The target is a putative Se/S carrier protein-like domain-containing protein from Clostridium.

Target sequence: MEQTNYYILFPSHTEGMKMDSLLSKNKIKHTIVPTPRELSKSCGICIMYNKSDESIIRKLIKDNEIKISGLHSLTKTIKSFYT

Starting nanobody binder, numbered sequentially along the chain: QVKLEESGGGLVQAGGSLRLSCAASERADRIVLTAWFRQAPGAEREFVAVIFWSSGLAYYADSVKGRFTISRDNAKVTVYLQMNNLKREDTAVYFCAVRVRDPSDSRYALTKYWGQGTQVTVSS

Structure prediction before any mutation:
């Protein structure tokens, strides 16, 4: 079974923590995680979010001028299959 | 509700050191991360440092990197901020905050709790 996780990447830890506060204020489910090694070309933290919230997340990023490095996804393959 | 008790603030000479503590009333395995923020008079609260409880990985704002160290003690459910080579610019109220796992969805840590703050004053 495959599981896809969705991430917001940031150019700095400060921008990541700003986004964390914004999502909390707007009651959007998320968590701060260490940036997965597969995506690690920016700062060491990123935010994991629910895909169904992506459109509101993009609006919040735009409306609040949050600096991001991008929205990315990772799909876990064989290990998730056995759980 | 999670209670946070900050301690260790005070008055210190520039170049000196302080160690802040943030003790939590929650189980360590339910805490995703603990972070320190600071707020100087007339400024917005700014990020200082964060530690993830499960991995022990830590990250810092550029302005404190190399001078501050965040660490955790699982047994005491306490996070420390060791602040060395303090500068006048470090004068602020320091707040700890924790993100706690949502019981209905362990993947996301929606709930955030703040401490009351502890004053750090660096004199010249």

All structures and binding effects here come from computation, not measurement.

## Variant 1

Does a binder with leucine in place of Phe52, glutamine in place of Tyr59, threonine in place of Asp102 and tyrosine in place of Leu110 become less effective?

Yes, it is predicted to bind far less effectively than the starting design, which remains the running best. In CDR2, Phe52 originally rests against the target's Ile32, Val33, Pro34 and Ile45, while Tyr59 meets its His13, Gly44 and Ile45. Losing both rings plausibly strips this largely nonpolar patch, but the variant has no reliable placement to confirm it.

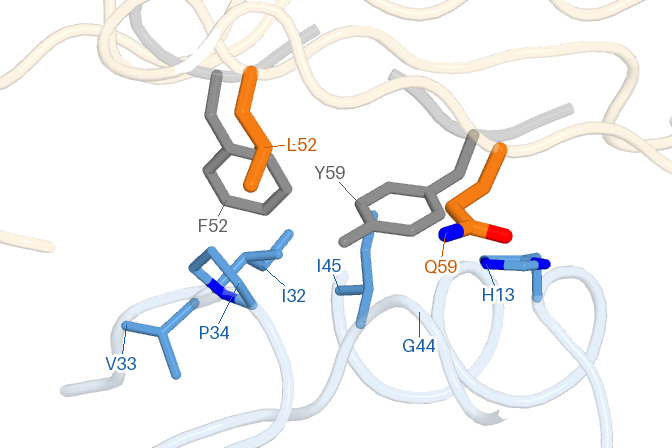
Glutamine in place of Tyr59 and leucine in place of Phe52 near target His13, Ile32 and Ile45, with old side chains gray, new ones orange and target residues blue. Here and below, any dashes link polar atoms that lie close in one sampled model; the text goes by what most predictions agree on, which may be fewer bonds.

## Variant 2

Do phenylalanine in place of Ala35, glutamine in place of Asp105 and threonine in place of Arg107 compromise recognition?

Yes, predicted recognition suffers, and the arrangement becomes uncertain. Neutral glutamine cannot keep Asp105's salt bridge to the target's Lys29, and a ring at CDR1 position 35 may crowd its Met17, which alanine only grazes. Neither explanation is tested separately.

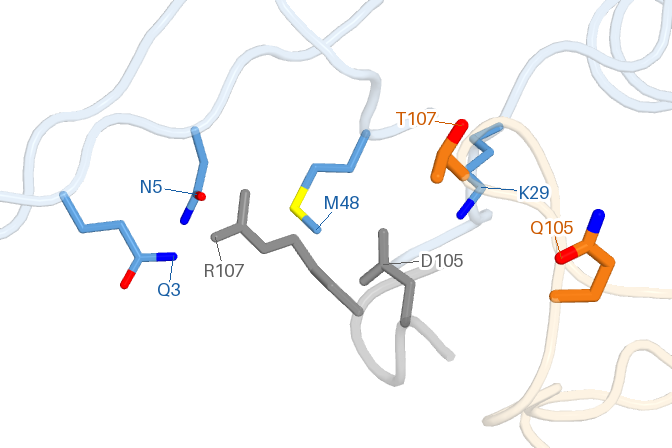
Threonine in place of Arg107 and glutamine in place of Asp105, overlaid on the earlier pose near target Asn5 and Lys29.

## Variant 3

Determine whether binding rises with histidine in place of Tyr59.

No, predicted binding falls steeply, leaving no dependable pose. Besides covering the target's His13 and Ile45, the tyrosine hydrogen-bonds to the backbone of its Gly44. Histidine is shorter and more polar, so it probably cannot fill the same space.

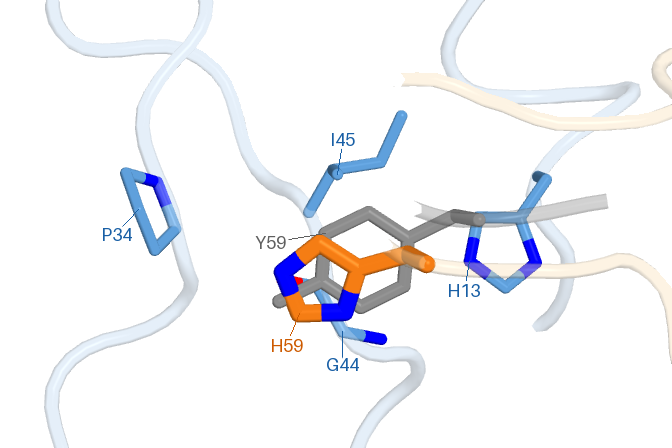
Histidine in place of Tyr59, with target His13, Gly44 and Ile45.

## Variant 4

Could tyrosine in place of Phe52, leucine in place of Tyr59 and tryptophan in place of Lys112 boost affinity?

No, they likely reduce it greatly, and the modelled complex is unreliable. Tryptophan lacks the charge that pairs Lys112, in CDR3, with the target's Asp20. The CDR2 edits also remove one ring and add a hydroxyl beside nonpolar target residues, so several causes are possible.

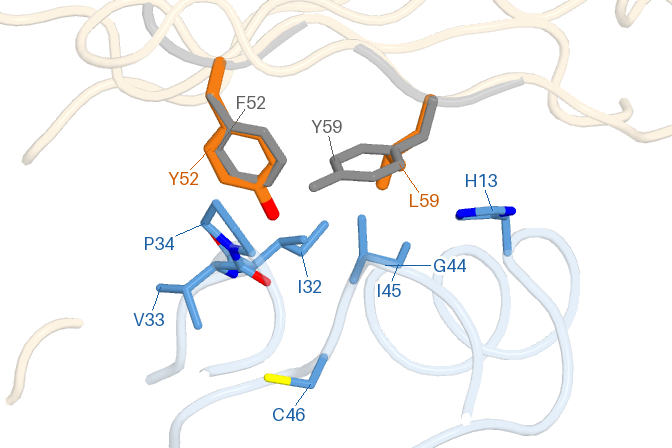
Tyrosine in place of Phe52 and leucine in place of Tyr59, overlaid on the earlier pose near target His13, Pro34 and Ile45.

## Variant 5

Is binding preserved, improved or reduced with tyrosine in place of Phe52, asparagine in place of both Tyr59 and Asp102, and glycine in place of Leu110?

Predicted binding is sharply reduced, with no clear docking position. Asp102 has no lasting contact to lose, but glycine removes the side chain lying against the target's Lys29. Small, polar asparagine also seems a poor substitute for the ring at 59.

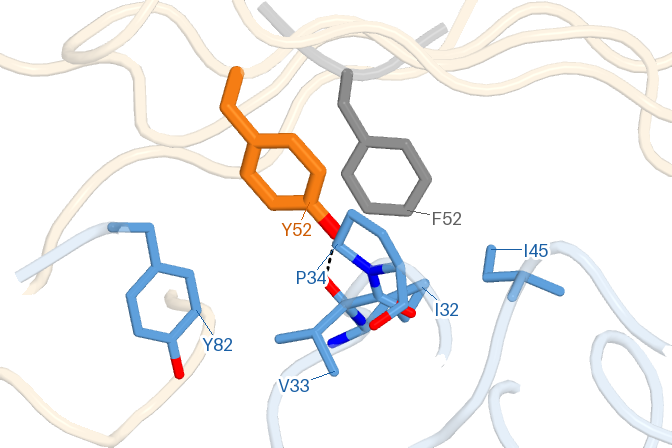
Tyrosine in place of Phe52, with target Ile32, Val33, Pro34 and Ile45.

## Variant 6

Quick check on glutamate in place of Asp102, glutamine in place of Tyr108 and aspartate in place of Leu110: gain, loss or wash?

A large predicted loss, without a trustworthy pose. Tyr108 in CDR3 spreads across the target's Lys29, His30, Met48, Tyr49 and Asn50, hydrogen-bonding to that Tyr49's backbone. Glutamine probably cannot cover this surface, though the new charge at 110 could also contribute.

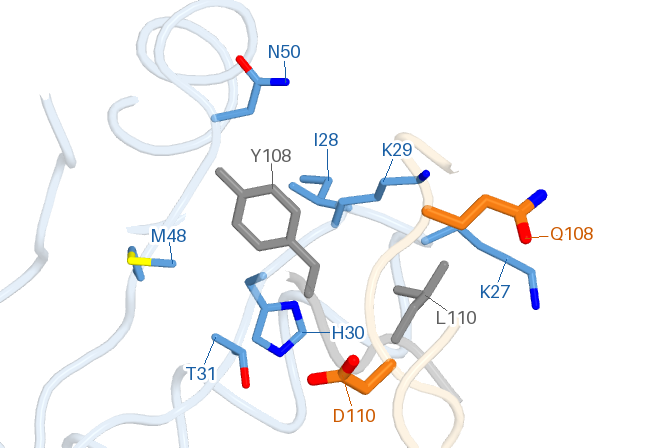
Glutamine in place of Tyr108 and aspartate in place of Leu110, overlaid on the earlier pose near target Lys29, His30 and Met48.

## Variant 7

Do serine in place of Leu57, tyrosine in place of Arg99, aspartate in place of Ser106 and arginine in place of Lys112 make the binder less effective?

No, it is predicted to be more effective, and all these edits enter the running best. At CDR3 position 99, arginine's salt bridge to the target's Asp20 and hydrogen bonds to its Ser24 and His30 disappear. Tyrosine instead hydrogen-bonds to that Asp20 and lies against both it and target Ile32. Arg112 keeps the salt bridge to Asp20 and adds a hydrogen bond to target Ser21.

Ser57 gives up contact with the target's Pro34, and Asp106 finds no steady partner. Elsewhere, the binder's Tyr59 loses its hydrogen bond, and Leu110 moves from target Lys29 to Thr31. Combining polar and nonpolar contact around Asp20 may explain the gain, but no edit is isolated.

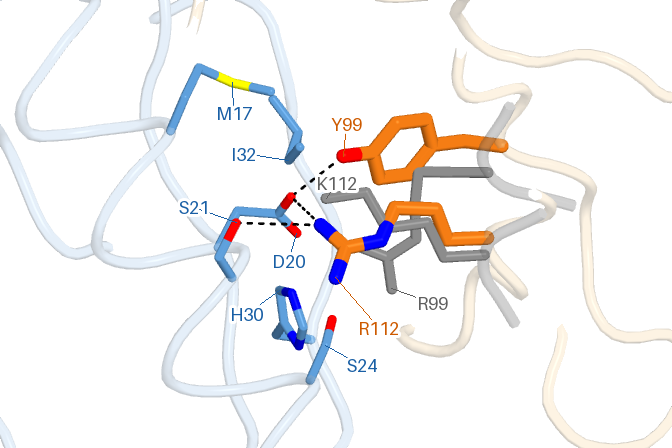
Tyrosine in place of Arg99 and arginine in place of Lys112, with target Asp20, Ser21 and Ile32.

## Variant 8

Does leucine in place of Phe52 compromise recognition?

Yes, computed recognition is poorer than for the running best. The binder shifts, and leucine meets the target's His13 instead of its Ile32, Val33, Pro34 and Ile45. The binder's Leu33 slides from target Ile32 to Met17, and Tyr59 leaves target Gly44. The broad ring apparently seats the binder in a way that a smaller, branched side chain cannot.

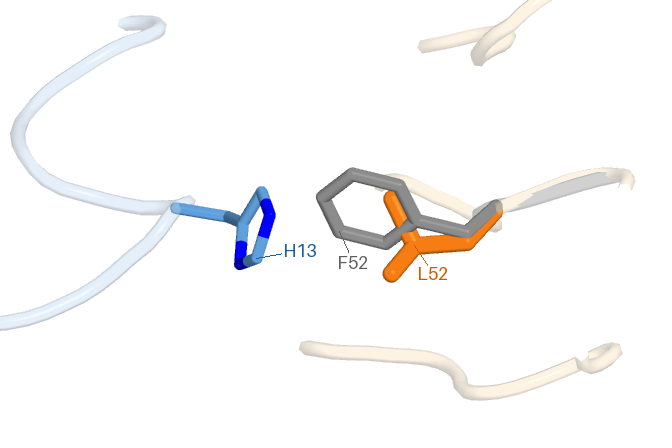
Leucine in place of Phe52 beside target His13, with the old binder overlaid on the new pose.

## Variant 9

Determine whether binding rises with phenylalanine in place of Leu33, asparagine in place of Ala35, aspartate in place of Tyr99 and proline in place of Leu110.

No, it is predicted to drop heavily, and the pose is unresolved. Aspartate brings a negative charge where Tyr99 meets the target's Asp20, inviting repulsion. Proline may distort CDR3 beside target Thr31, and phenylalanine may crowd target Ile32.

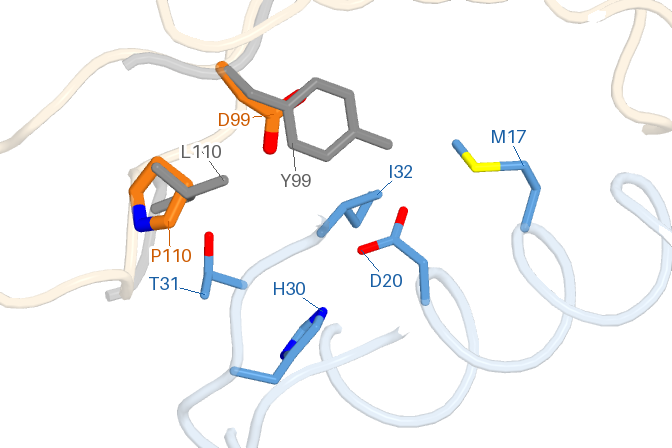
Proline in place of Leu110 and aspartate in place of Tyr99, overlaid on the earlier pose near target Asp20, Thr31 and Ile32.

## Variant 10

Could glycine in place of Leu33, valine in place of Asp105, phenylalanine in place of Tyr108 and isoleucine in place of Leu110 boost affinity?

No, a large reduction is expected, with no convincing placement. Glycine removes the CDR1 side chain touching the target's Ile32, while isoleucine branches closer to the backbone beside its Thr31. Asp105 no longer has a steady contact, and position 108 keeps its ring, but the cause remains open.

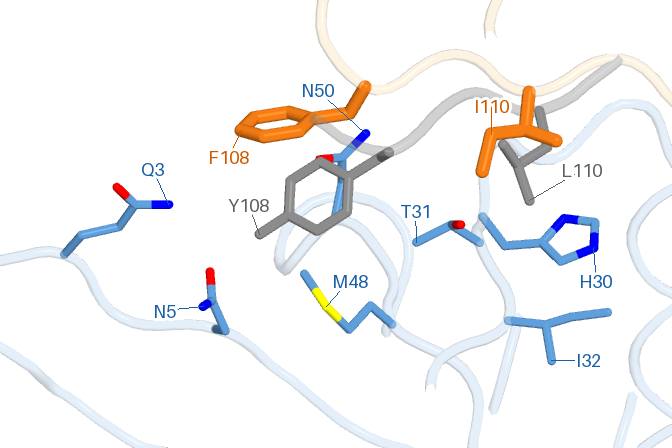
Phenylalanine in place of Tyr108 and isoleucine in place of Leu110, overlaid on the earlier pose near target Thr31, Met48 and Asn50.

## Variant 11

Is binding preserved, improved or reduced with methionine in place of Leu33, glycine in place of Asp105, glutamate in place of Arg107 and serine in place of Leu110?

It is greatly reduced in the prediction, which yields no firm pose. Glutamate reverses a charge that skims the target's Gln3 and Thr31, and serine offers that Thr31 less surface than leucine. These modest contacts do not readily explain so large a loss.

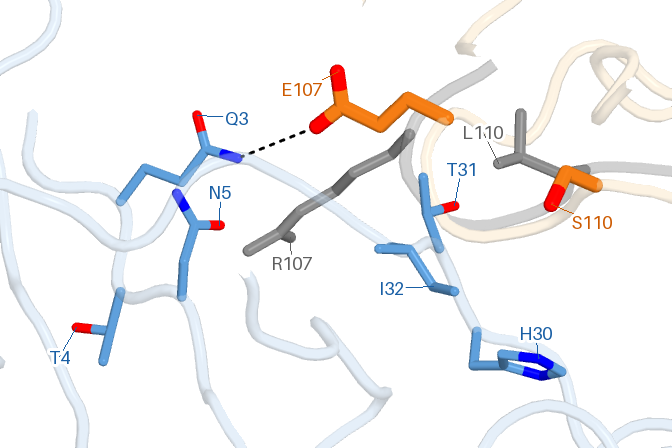
Serine in place of Leu110 and glutamate in place of Arg107, with target Gln3, Asn5 and Thr31.

## Variant 12

Glutamine in place of Leu110: gain, loss or wash?

A predicted gain, and the edit joins the running best. Glutamine keeps leucine's contact with the target's Thr31 and adds a hydrogen bond to the backbone of its Ile32. An amide on a flexible arm appears well suited to reaching the exposed backbone of this strand.

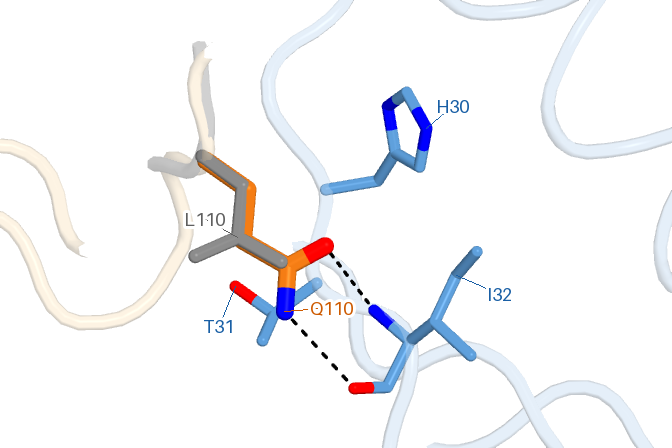
Glutamine in place of Leu110, with target His30, Thr31 and Ile32.

## Variant 13

Do alanine in place of Leu33, glycine in place of Ser55, arginine in place of Pro103 and phenylalanine in place of Tyr108 make the binder less effective?

No, it is predicted to be about equally effective, and the running best stands. Phenylalanine retains Tyr108's contacts with the target's Lys29, Met48, Tyr49 and Asn50, plus the backbone hydrogen bond to its His30, suggesting the hydroxyl is dispensable. Ala33 only brushes target Ile32, and positions 55 and 103 make no lasting contact. Offsetting effects remain possible.

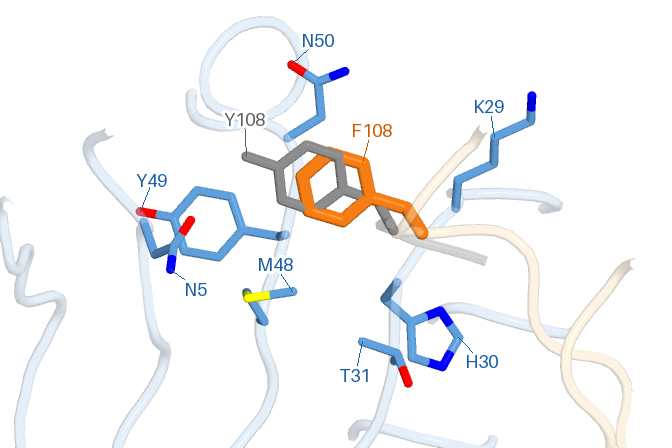
Phenylalanine in place of Tyr108, with target Lys29, Met48, Tyr49 and Asn50.

## Variant 14

Do isoleucine in place of Tyr59, lysine in place of Tyr99 and histidine in place of Tyr108 compromise recognition?

Yes, severely in the prediction, and the binder has no credible placement. These tyrosines cover separate target patches, around Ile45, Asp20 and Met48. Lysine could in principle pair with that Asp20, but losing so much ring surface probably outweighs any such benefit.

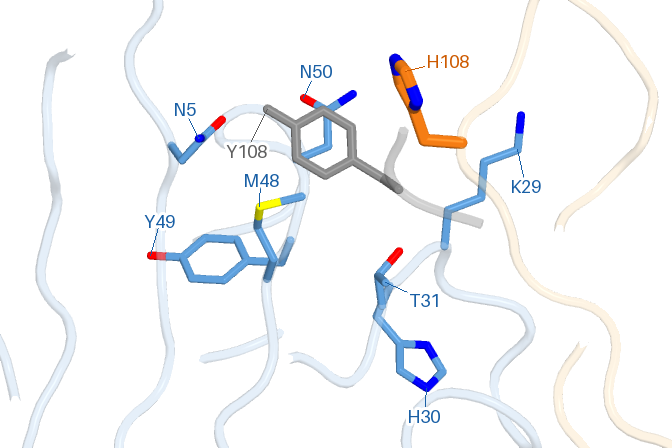
Histidine in place of Tyr108, overlaid on the earlier pose near target Lys29, Met48 and Asn50.

## Variant 15

Determine whether binding rises with glycine in place of Ser55, proline in place of Arg101 and glycine in place of Asp105.

Yes, predicted binding rises, and the running best takes all these edits. None of the positions touches the target steadily before or after, and the binder's Tyr108 actually loses contact with target Lys29, so contacts do not explain the gain. Proline restricts the backbone and glycine permits tight turns, which might help shape CDR2 and CDR3.

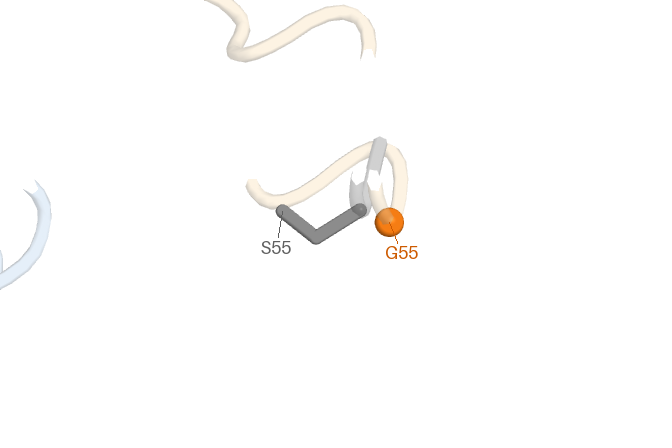
Glycine in place of Ser55, with no target residue near enough to draw.

## Variant 16

Could leucine in place of Tyr59, arginine in place of Tyr99 and leucine in place of Tyr108 boost affinity?

No, predicted affinity falls far, and the pose is in doubt. Arginine restores the starting design's residue, so it can fit beside the target's Asp20, though it gives up the ring against target Ile32. The leucines stay nonpolar but probably cover the target's Ile45 and Met48 patches less well than flat rings.

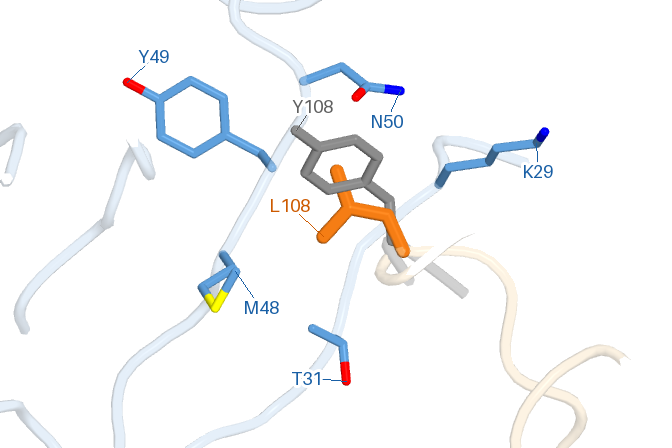
Leucine in place of Tyr108, with target Met48, Tyr49 and Asn50.

## Variant 17

Is binding preserved, improved or reduced with histidine in place of Tyr99?

It is predicted to be much reduced. Histidine loses the hydrogen bond to the target's Asp20 and makes only glancing contact with that residue and Ile32. The binder's Phe52 picks up contact with Ile32 without making up the loss. Reach seems to matter, since tyrosine and the original arginine both extend far enough to bond with Asp20.

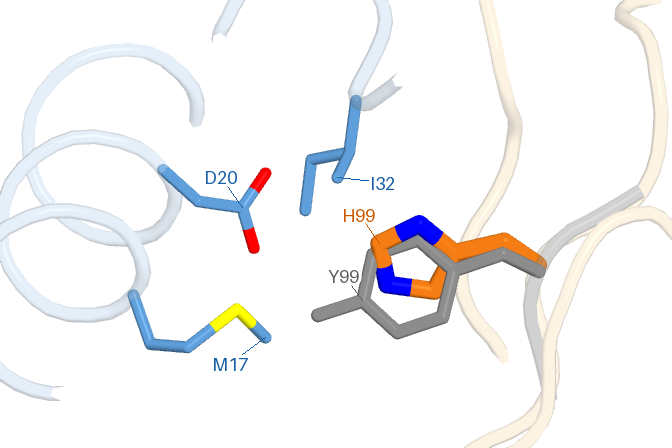
Histidine in place of Tyr99, with target Met17, Asp20 and Ile32.

## Variant 18

Methionine in place of Tyr59, asparagine in place of Tyr99 and lysine in place of Arg112: gain, loss or wash?

A large computed loss. Methionine still meets the target's His13, Gly44 and Ile45, and lysine keeps the salt bridge to its Asp20. Asparagine, however, loses the hydrogen bond to Asp20 and scarcely reaches it or target Ile32. The resemblance to histidine at 99 makes this the leading suspect, although the other edits may contribute.

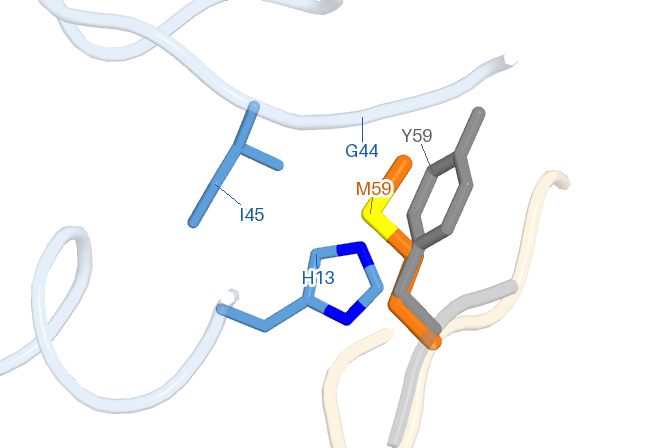
Methionine in place of Tyr59, with target His13, Gly44 and Ile45.

## The overall best

Variant 15, which also carries the edits of variants 7 and 12, is predicted to bind far better than the starting design, with a confidently modelled interface.

Its sequence: QVKLEESGGGLVQAGGSLRLSCAASERADRIVLTAWFRQAPGAEREFVAVIFWSGGSAYYADSVKGRFTISRDNAKVTVYLQMNNLKREDTAVYFCAVYVPDPSGDRYAQTRYWGQGTQVTVSS

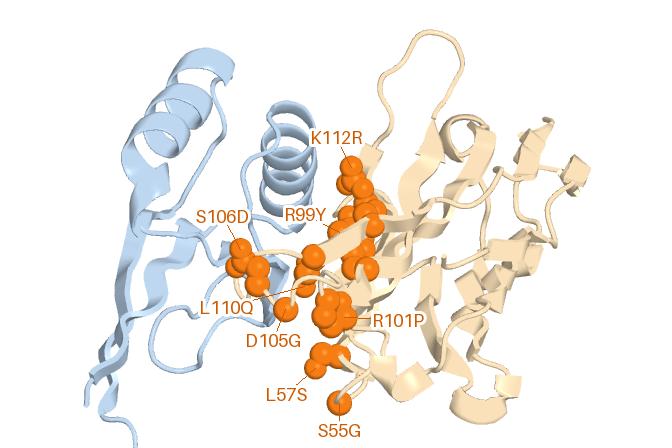
The final complex, with the target pale blue, the binder pale orange and side chains that differ from the start as orange spheres.

## What this target wants

The predictions favor aromatic rings in CDR2: Phe52 against the target's Val33, Pro34 and Ile45, and Tyr59 against its His13, Gly44 and Ile45. The binder's Leu33 meets target Ile32, and framework Phe37 and Phe47, never edited, cover target Met17.

In CDR3, they favor long side chains around the target's Asp20, with Tyr99 supplying a hydrogen bond and nonpolar surface and Arg112 a salt bridge. Position 108 appears to suit tyrosine or phenylalanine over target Met48, Tyr49 and Asn50. Binder residues 107 to 110 hydrogen-bond along the target's His30 to Ile32, with glutamine favored at 110. In the final model, Asp106 also pairs with target Lys29, and Arg107 bonds to target Asn5.

The predictions argue against leucine at 52, histidine at 59 and short side chains at 99, especially an acidic one facing the target's Asp20. Every variant that replaces Tyr59, or puts anything but phenylalanine at 108, fares far worse, although most carry other edits too.